Design review: a minibinder for a Natrinema halobacterial output domain

The target is a halobacterial output domain-containing protein from Natrinema.

Target sequence: MTGNDSSSTTNSRDDDSAGGFYTVHCDWNSTDSPSSAVVRAVADVTGRDVTAIQPLYEAIDPDALDRFLTHGKASARPRMLSFRFEHCDVTVDAEGRIDIKRLE

Starting binder, 83 residues: QKLSTLTITSKKGRTLTLEFEDLVIFDSNGKPIYGSDYPPSEYKGGYIIIDANGNVTYSYDEDDEDEKEFLETIIELLKHLLQ

Structure prediction before any mutation:
């Protein structure tokens, strides 16, 4: 699956029917922050409207999440965090990858 | 280069996993907990201190503001998790 221009997020979905596992690729330099992208990706995966899911801050500090993944020049180094949100295990890294595993 | 993984689970069952390079943790007595074989007096880089009560602080080289901000960000993530 080919990625495109600087203003769009291209979804590369490995639809593993056995696990409910989803992957989204984003560009932290030109699109939404990691925190916003996580909320949208989880909403898409769960089929819920963004306004219907719990506030992200109840699971993780959104500003600290964003700084951890985008702080300084360290974006060239591997950084990753994982947490539970909306009955999913969410993993986000500094390279723009979001992995979502549904726990139900 | 060593990639370190820190997993913390709150008393409410929330879990946060962080993975990044060069994580070093000592206890409040200077005993290595993670990422170092030698005491803090011999370690130049930034590190985290966790005491027996779970209080988290850090030490850093004051000439490295990026490291200071990075360690502060980790502390903010951990403090939020534990609330």
């Amino acid at each position: 699956m080919t990625g495109n221009d600087s203003s769009s997020t291209t979804n590369s979905r490995d639809d593993d029917s056995a696990g409910g596992f989803y992957t989204v690729h984003c560009d932290w330099n030109s699109t939404d922050s990691p925190s916003s992208a996580v909320v949208r990706a989880v909403a898409d995966v769960t089929g819920r409207d963004v306004t219907a899911i719990q506030p992200l801050y109840e699971a993780i500090d959104p500003d600290a999440l964003d700084r951890f993944l985008t702080h300084g020049k360290a974006s060239a180094r591997p950084r990753m965090l994982s947490f539970r949100f909306e009955h999913c295990d969410v993993t986000v890294d500094a390279e723009g990858r979001i992995d979502i595993k549904r726990l139900e | 280069q060593k990639l370190s993984t820190l997993t913390i689970t709150s008393k409410k069952g929330r879990t946060l996993t962080l993975e990044f390079e060069d994580l070093v943790i000592f206890d409040s007595n200077g005993k290595p907990i993670y990422g170092s074989d030698y005491p803090p007096s011999e370690y130049k880089g930034g590190y985290i201190i966790i005491d027996a009560n779970g209080n988290v602080t850090y030490s850093y080289d004051e000439d490295d503001e990026d490291e200071k901000e990075f360690l502060e960000t980790i502390i903010e993530l951990l403090k939020h998790l534990l609330q």

The target's site combines a strand (Met80 to Arg84), a helical surface including Ala64, Arg67 and Phe68, and loops carrying Ile60, Asp61, His71, Arg77 and Arg79. The binder pairs its second strand with the target's strand and lays its helix alongside. Nothing was assayed, and every structure and effect on binding is a model's prediction.

Trial 1. F70L changes a binder residue resting on target Phe68 and Arg79. E76M replaces a glutamate that pairs with target Arg67 but lies near the like-charged Asp61. Together they are predicted to strengthen binding, and the variant becomes the current lead. Binder Leu70 keeps both contacts, Met76 packs on target Ala64, and binder Glu69 takes over the Arg67 salt bridge. Relief of charge repulsion may contribute.

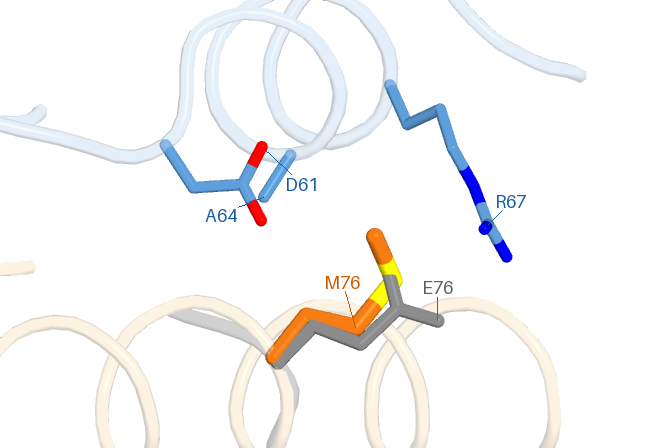
E76M with target Asp61, Ala64 and Arg67, showing the old side chain in gray, the new in orange and target residues in blue. Throughout, dashed lines are the polar contacts of just the one model drawn; only those that persist from model to model count as bonds in the text.

Trial 2. E69D shortens the binder's link to target Arg67 and His71, and L77I alters a leucine lying on target Ile60, Ala64 and Phe68. The pair strongly disfavors predicted binding. Binder Asp69 keeps the salt bridge but loses the His71 hydrogen bond, and Ile77 misses target Ile60, so lost reach or altered shape may be responsible.

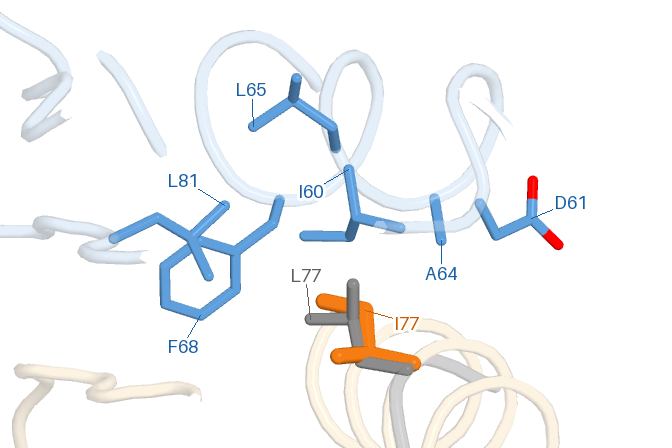
L77I with target Ile60, Ala64 and Phe68.

Trial 3. L3S removes a leucine touching target Pro78. H80R replaces a histidine that hydrogen-bonds to the target's Tyr57 backbone and packs on Ile60 and Asp61. The modelled variant looks like a worse binder than the current lead. Binder Ser3 only grazes Pro78, while Arg80 keeps the hydrogen bond but packs on Tyr57 instead. Either loss of packing could matter.

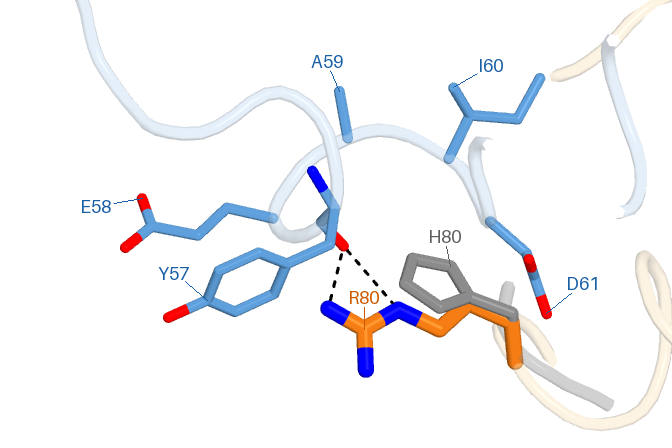
H80R with target Tyr57, Ile60 and Asp61.

Trial 4. D22A and D66R replace binder aspartates paired with target Arg77 and Lys73, respectively. Predicted binding stays about the same, and neither is kept. Both bridges go and binder Arg66 lies near target Arg79, suggesting that these charge pairs count for little here.

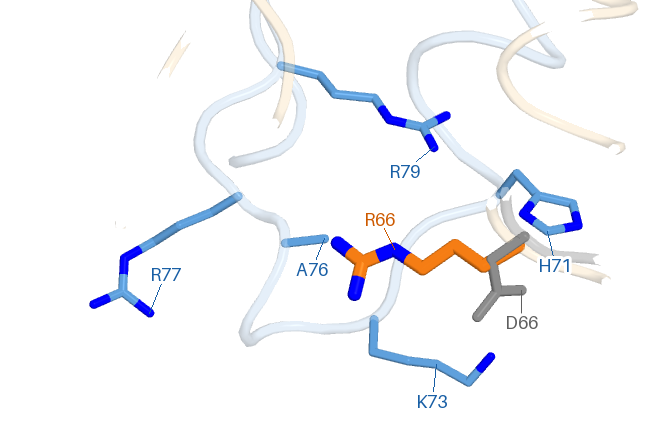
D66R with target Lys73, Arg77 and Arg79.

Trial 5. E67Q and I75V alter binder helix positions with no steady target contact. The changes favor predicted binding and enter the current lead. Neither new residue makes steady contact either, so the contacts do not explain the gain.

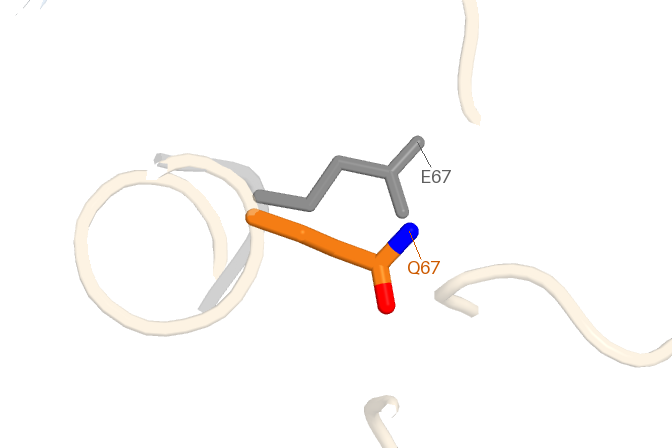
E67Q, with no target residue near enough to draw.

Trial 6. F20Y adds a hydroxyl to a binder ring lying on target Phe68. E21D shortens a glutamate that touches target Arg77 and pairs with Arg79. The modelled variant looks like a better binder and becomes the current lead. Binder Tyr20 spans target Phe68, Arg77 and Arg79, binder Asp21 and Asp64 both pair with Arg77, and binder Asp66 hydrogen-bonds to target His71. This network plausibly outweighs the packing lost by binder Leu3 and Leu18.

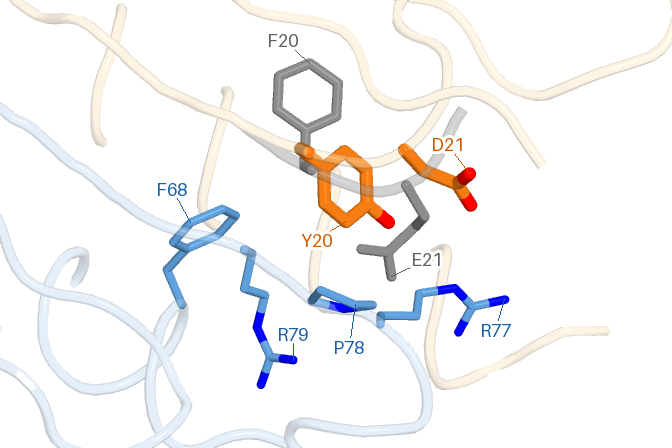
F20Y and E21D with target Phe68, Arg77 and Arg79.

Trial 7. L18R puts a charge where the binder grazes target Met80 and Leu81, and M76L replaces the methionine on target Ala64. Predicted binding weakens sharply, and the model cannot place the binder reliably. Arginine beside nonpolar side chains is a plausible cause, though M76L may contribute.

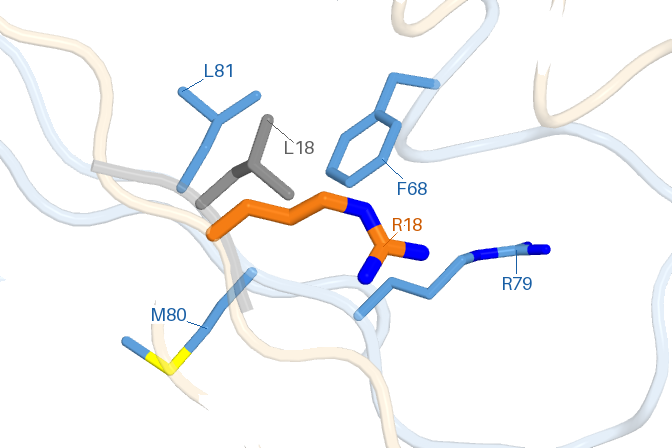
L18R with target Phe68, Met80 and Leu81.

Trial 8. D66E lengthens the binder aspartate bonded to target His71, and M76D puts an acid in place of the methionine on target Ala64. The pair disfavors predicted binding. Binder Glu66 and Asp76 form salt bridges with target Arg77 and Arg67, but binder Asp21 and Glu69 lose theirs. The new bridges seem merely to replace old ones, while the Ala64 packing at position 76 is lost.

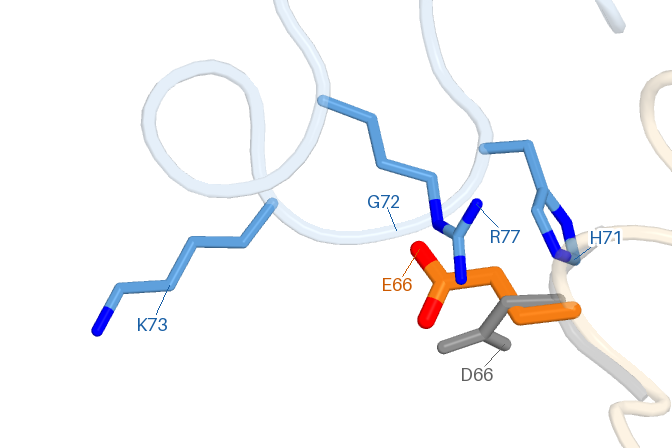
D66E with target His71 and Arg77.

Trial 9. Q1P changes the binder's first residue, which has no steady target contact, and Y20F strips the hydroxyl from the ring on target Phe68, Arg77 and Arg79. The modelled variant looks like a far worse binder than the current lead. Binder Phe20 retains only Phe68, and binder Asp64 and Asp66 lose their links to target Arg77 and His71. This points to the hydroxyl, although Q1P is not ruled out.

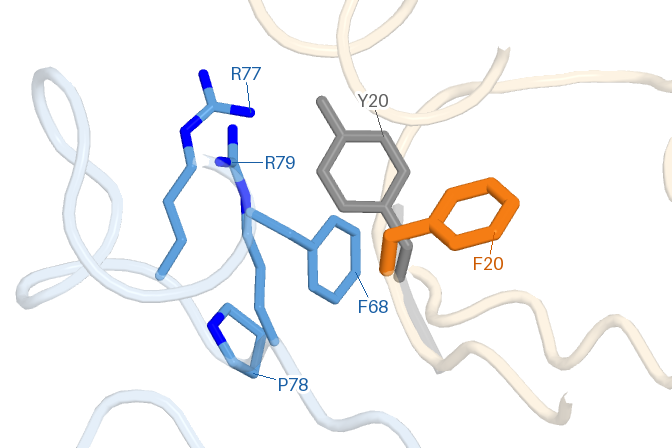
Y20F with target Phe68, Arg77 and Arg79.

Trial 10. L16Y enlarges a binder residue lightly touching target Ile60 and Leu81 to Phe83. H80N replaces the histidine at target Tyr57, Ile60 and Asp61. Binding is predicted to weaken greatly. Binder Tyr16 bonds to the target's Ala59 backbone and packs on Ile60 and Phe83, but Asn80 makes only faint contact and binder Asp21 and Glu69 lose their salt bridges. The losses apparently outweigh the gains.

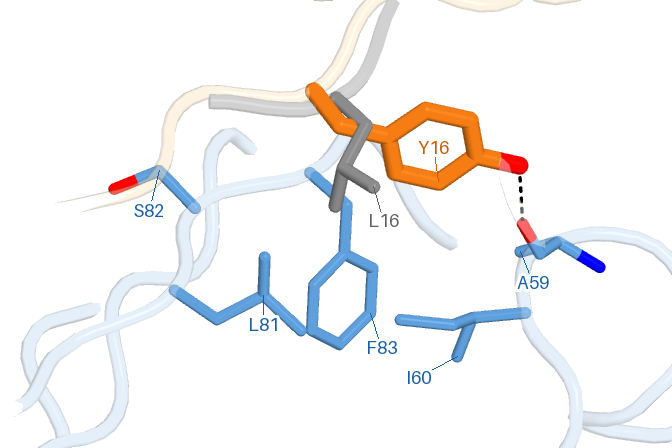
L16Y with target Ala59, Ile60 and Phe83.

Trial 11. L3A trims a binder leucine grazing target Pro78, and L16R introduces charge beside target Ile60, Leu81 and Phe83. The changes strongly disfavor predicted binding, and no reliable complex emerges. As in trial 7, arginine facing a nonpolar surface is the likelier cause.

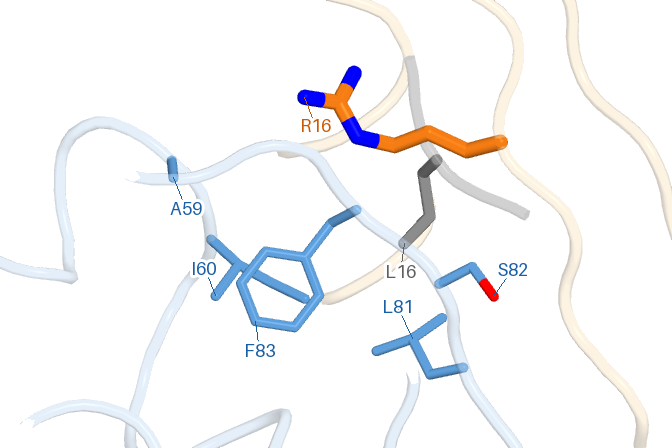
L16R with target Ile60, Leu81 and Phe83.

Trial 12. Y20R replaces the binder ring on target Phe68, Arg77 and Arg79. L77I alters the leucine now touching target Ile60, Ala64, Phe68 and Leu81. The modelled variant looks like a much worse binder. Binder Ile77 keeps all four partners, whereas Arg20 sits near the like-charged target Arg79, and binder Glu19 loses its backbone bond to target Met80. Repulsion and lost ring packing probably contribute.

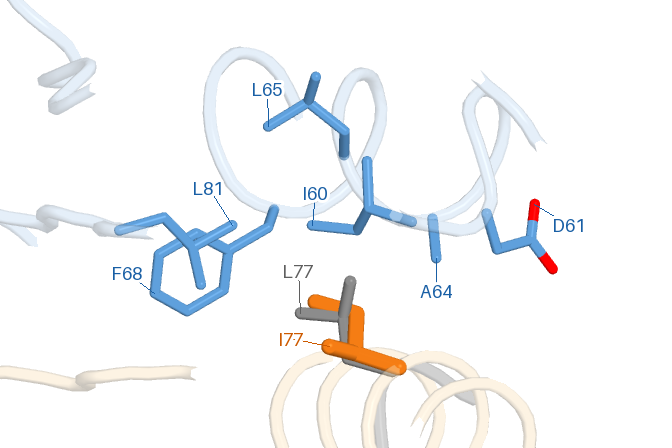
L77I with target Ile60, Ala64, Phe68 and Leu81.

Trial 13. E19P changes a binder residue whose backbone pairs with target Met80, and E69D shortens the glutamate at target Arg67 and His71. Predicted binding weakens. Binder Asp69 pairs with target Arg67 and Arg79 but leaves His71. Binder Pro19 still touches Met80 but has no amide hydrogen to donate, which likely explains the lost backbone bond.

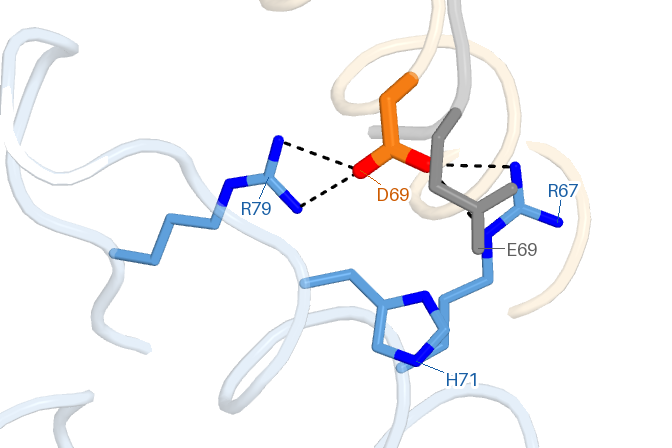
E69D with target Arg67, His71 and Arg79.

Trial 14. Y20F alters the binder ring on target Phe68, Arg77 and Arg79, and Q67E restores an acid where the binder grazes that same Arg77. The pair disfavors predicted binding. Binder Glu67 gains a salt bridge there, but Phe20 keeps only Phe68, and binder Asp64 and Asp66 lose the same links as in trial 9. The repetition supports a role for the hydroxyl.

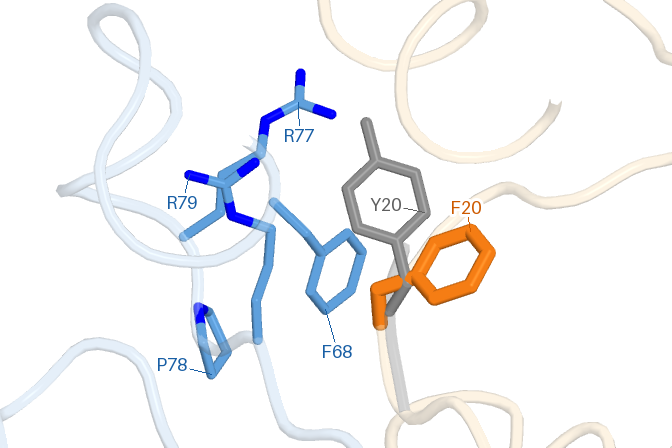
Y20F with target Phe68, Arg77 and Arg79.

Trial 15. L16Y and I74Y put large rings where the binder lightly touches target Ile60 and Phe83 and packs on Phe68, respectively. The modelled variant looks like a far worse binder than the current lead. Binder Tyr16 repeats its trial 10 contacts and Tyr74 also reaches target Arg79, but binder Tyr20 leaves target Phe68 and Arg77. The added bulk may displace it.

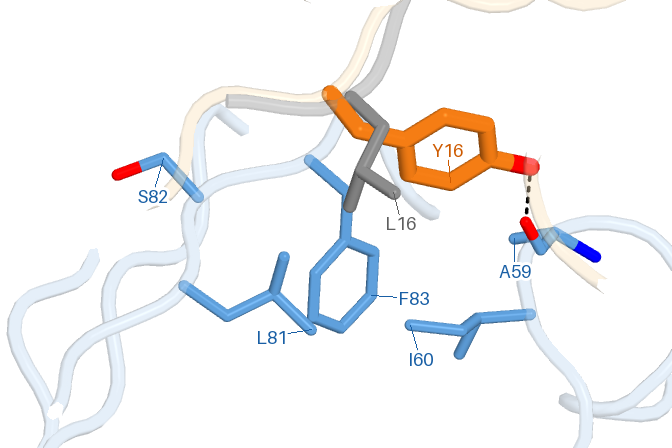
L16Y with target Ala59, Ile60 and Phe83.

Trial 16. Q67D adds an acid where the binder grazes target Arg77, and L77F enlarges the leucine on target Ile60, Ala64, Phe68 and Leu81. Binding is predicted to weaken markedly. Binder Asp67 forms no bridge, Phe77 trades target Leu81 for Leu65, and binder Asp21 and Glu69 lose their bridges. The ring may shift how the helix sits.

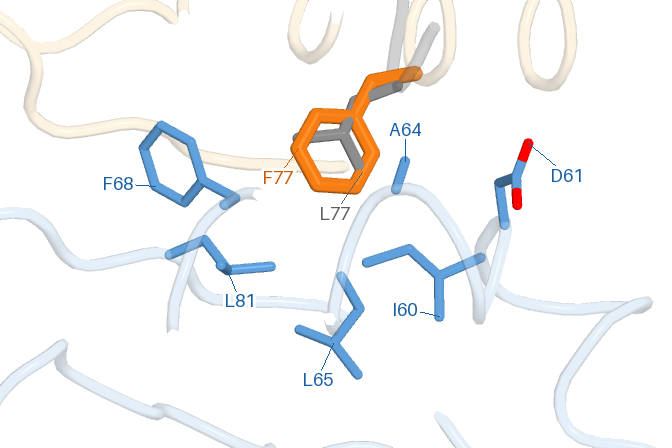
L77F with target Ile60, Leu65, Phe68 and Leu81.

Trial 17. D64Q neutralizes a binder partner of target Arg77, and T73M lengthens a threonine on target Arg67 and Phe68. The changes heavily disfavor predicted binding. Binder Met73 additionally reaches target His71, but Gln64 has no steady contact, Asp21 loses its bridge, and Tyr20 leaves target Phe68 and Arg79. Either lost charge or crowding could unsettle this network.

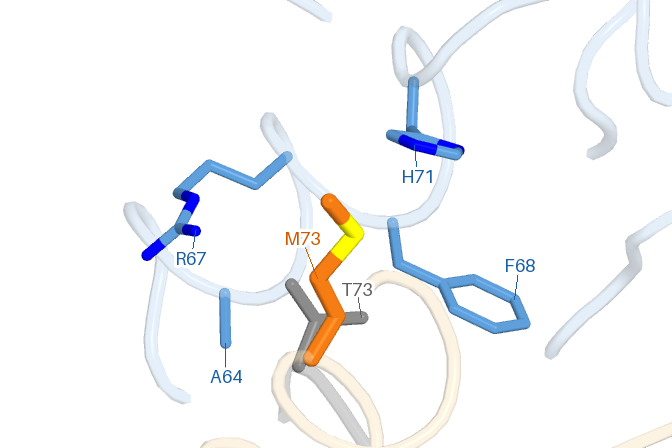
T73M with target Arg67, Phe68 and His71.

Trial 18. E69D shortens the binder glutamate at target Arg67 and His71, and L77F replaces the leucine on target Ile60, Ala64, Phe68 and Leu81. The modelled variant looks like a much worse binder. Binder Asp69 bonds to both its partners and Phe77 adds target Leu65, yet binder Asp21 and Asp64 both lose target Arg77. Extra bulk again seems to cost contacts elsewhere.

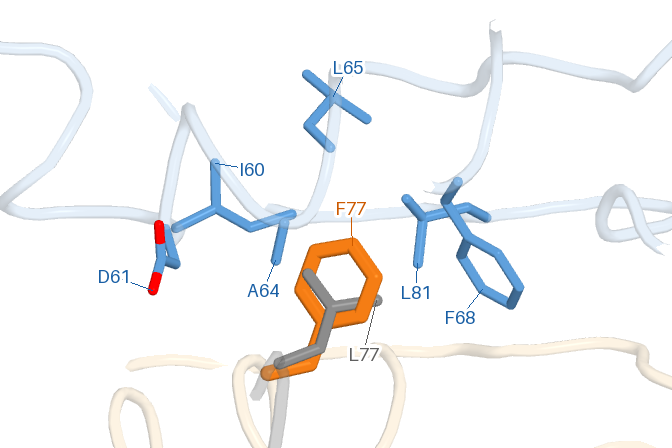
L77F with target Ile60, Ala64, Leu65, Phe68 and Leu81.

The best design is the trial 6 variant, carrying F20Y, E21D, E67Q, F70L, I75V and E76M. It is predicted to bind far better than the start, with a confidently modelled interface.

Final sequence: QKLSTLTITSKKGRTLTLEYDDLVIFDSNGKPIYGSDYPPSEYKGGYIIIDANGNVTYSYDEDDEDQKELLETIVMLLKHLLQ

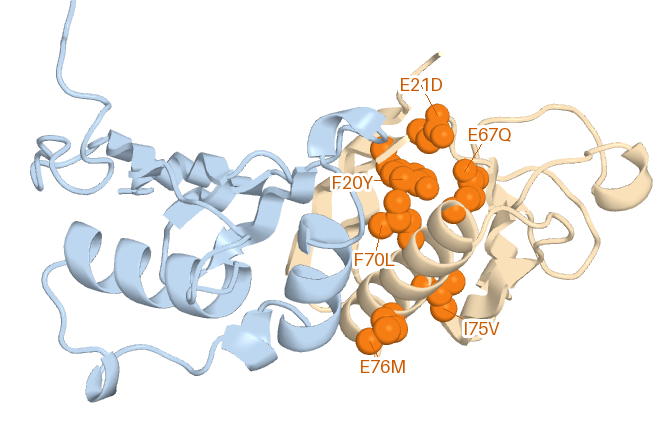
The final complex, with the target pale blue, the binder pale orange and side chains that differ from the start as orange spheres.

Changes came in pairs, so individual preferences are inferred. The predictions favor backbone pairing of binder Thr17 and Glu19 with target Ser82 and Met80, and a nonpolar face of binder Leu70, Ile74, Met76 and Leu77 over the target patch around Ile60, Ala64 and Phe68. Binder Thr73 and His80 complete that face, and Arg14 bonds to the target's Glu58 backbone. Tyrosine suits binder position 20, between target Phe68, Arg77 and Arg79. Acids at binder positions 21 and 64 meet target Arg77, while binder Asp66 and Glu69 meet target His71 and Arg67.

In the binder, the predictions argue against arginine at 16, 18 or 20, proline at 19, an acid at 76, added bulk at 16, 73 or 74, and replacing Leu77 or His80. New contacts tend not to pay when they disturb the network around binder Tyr20 and target Arg77.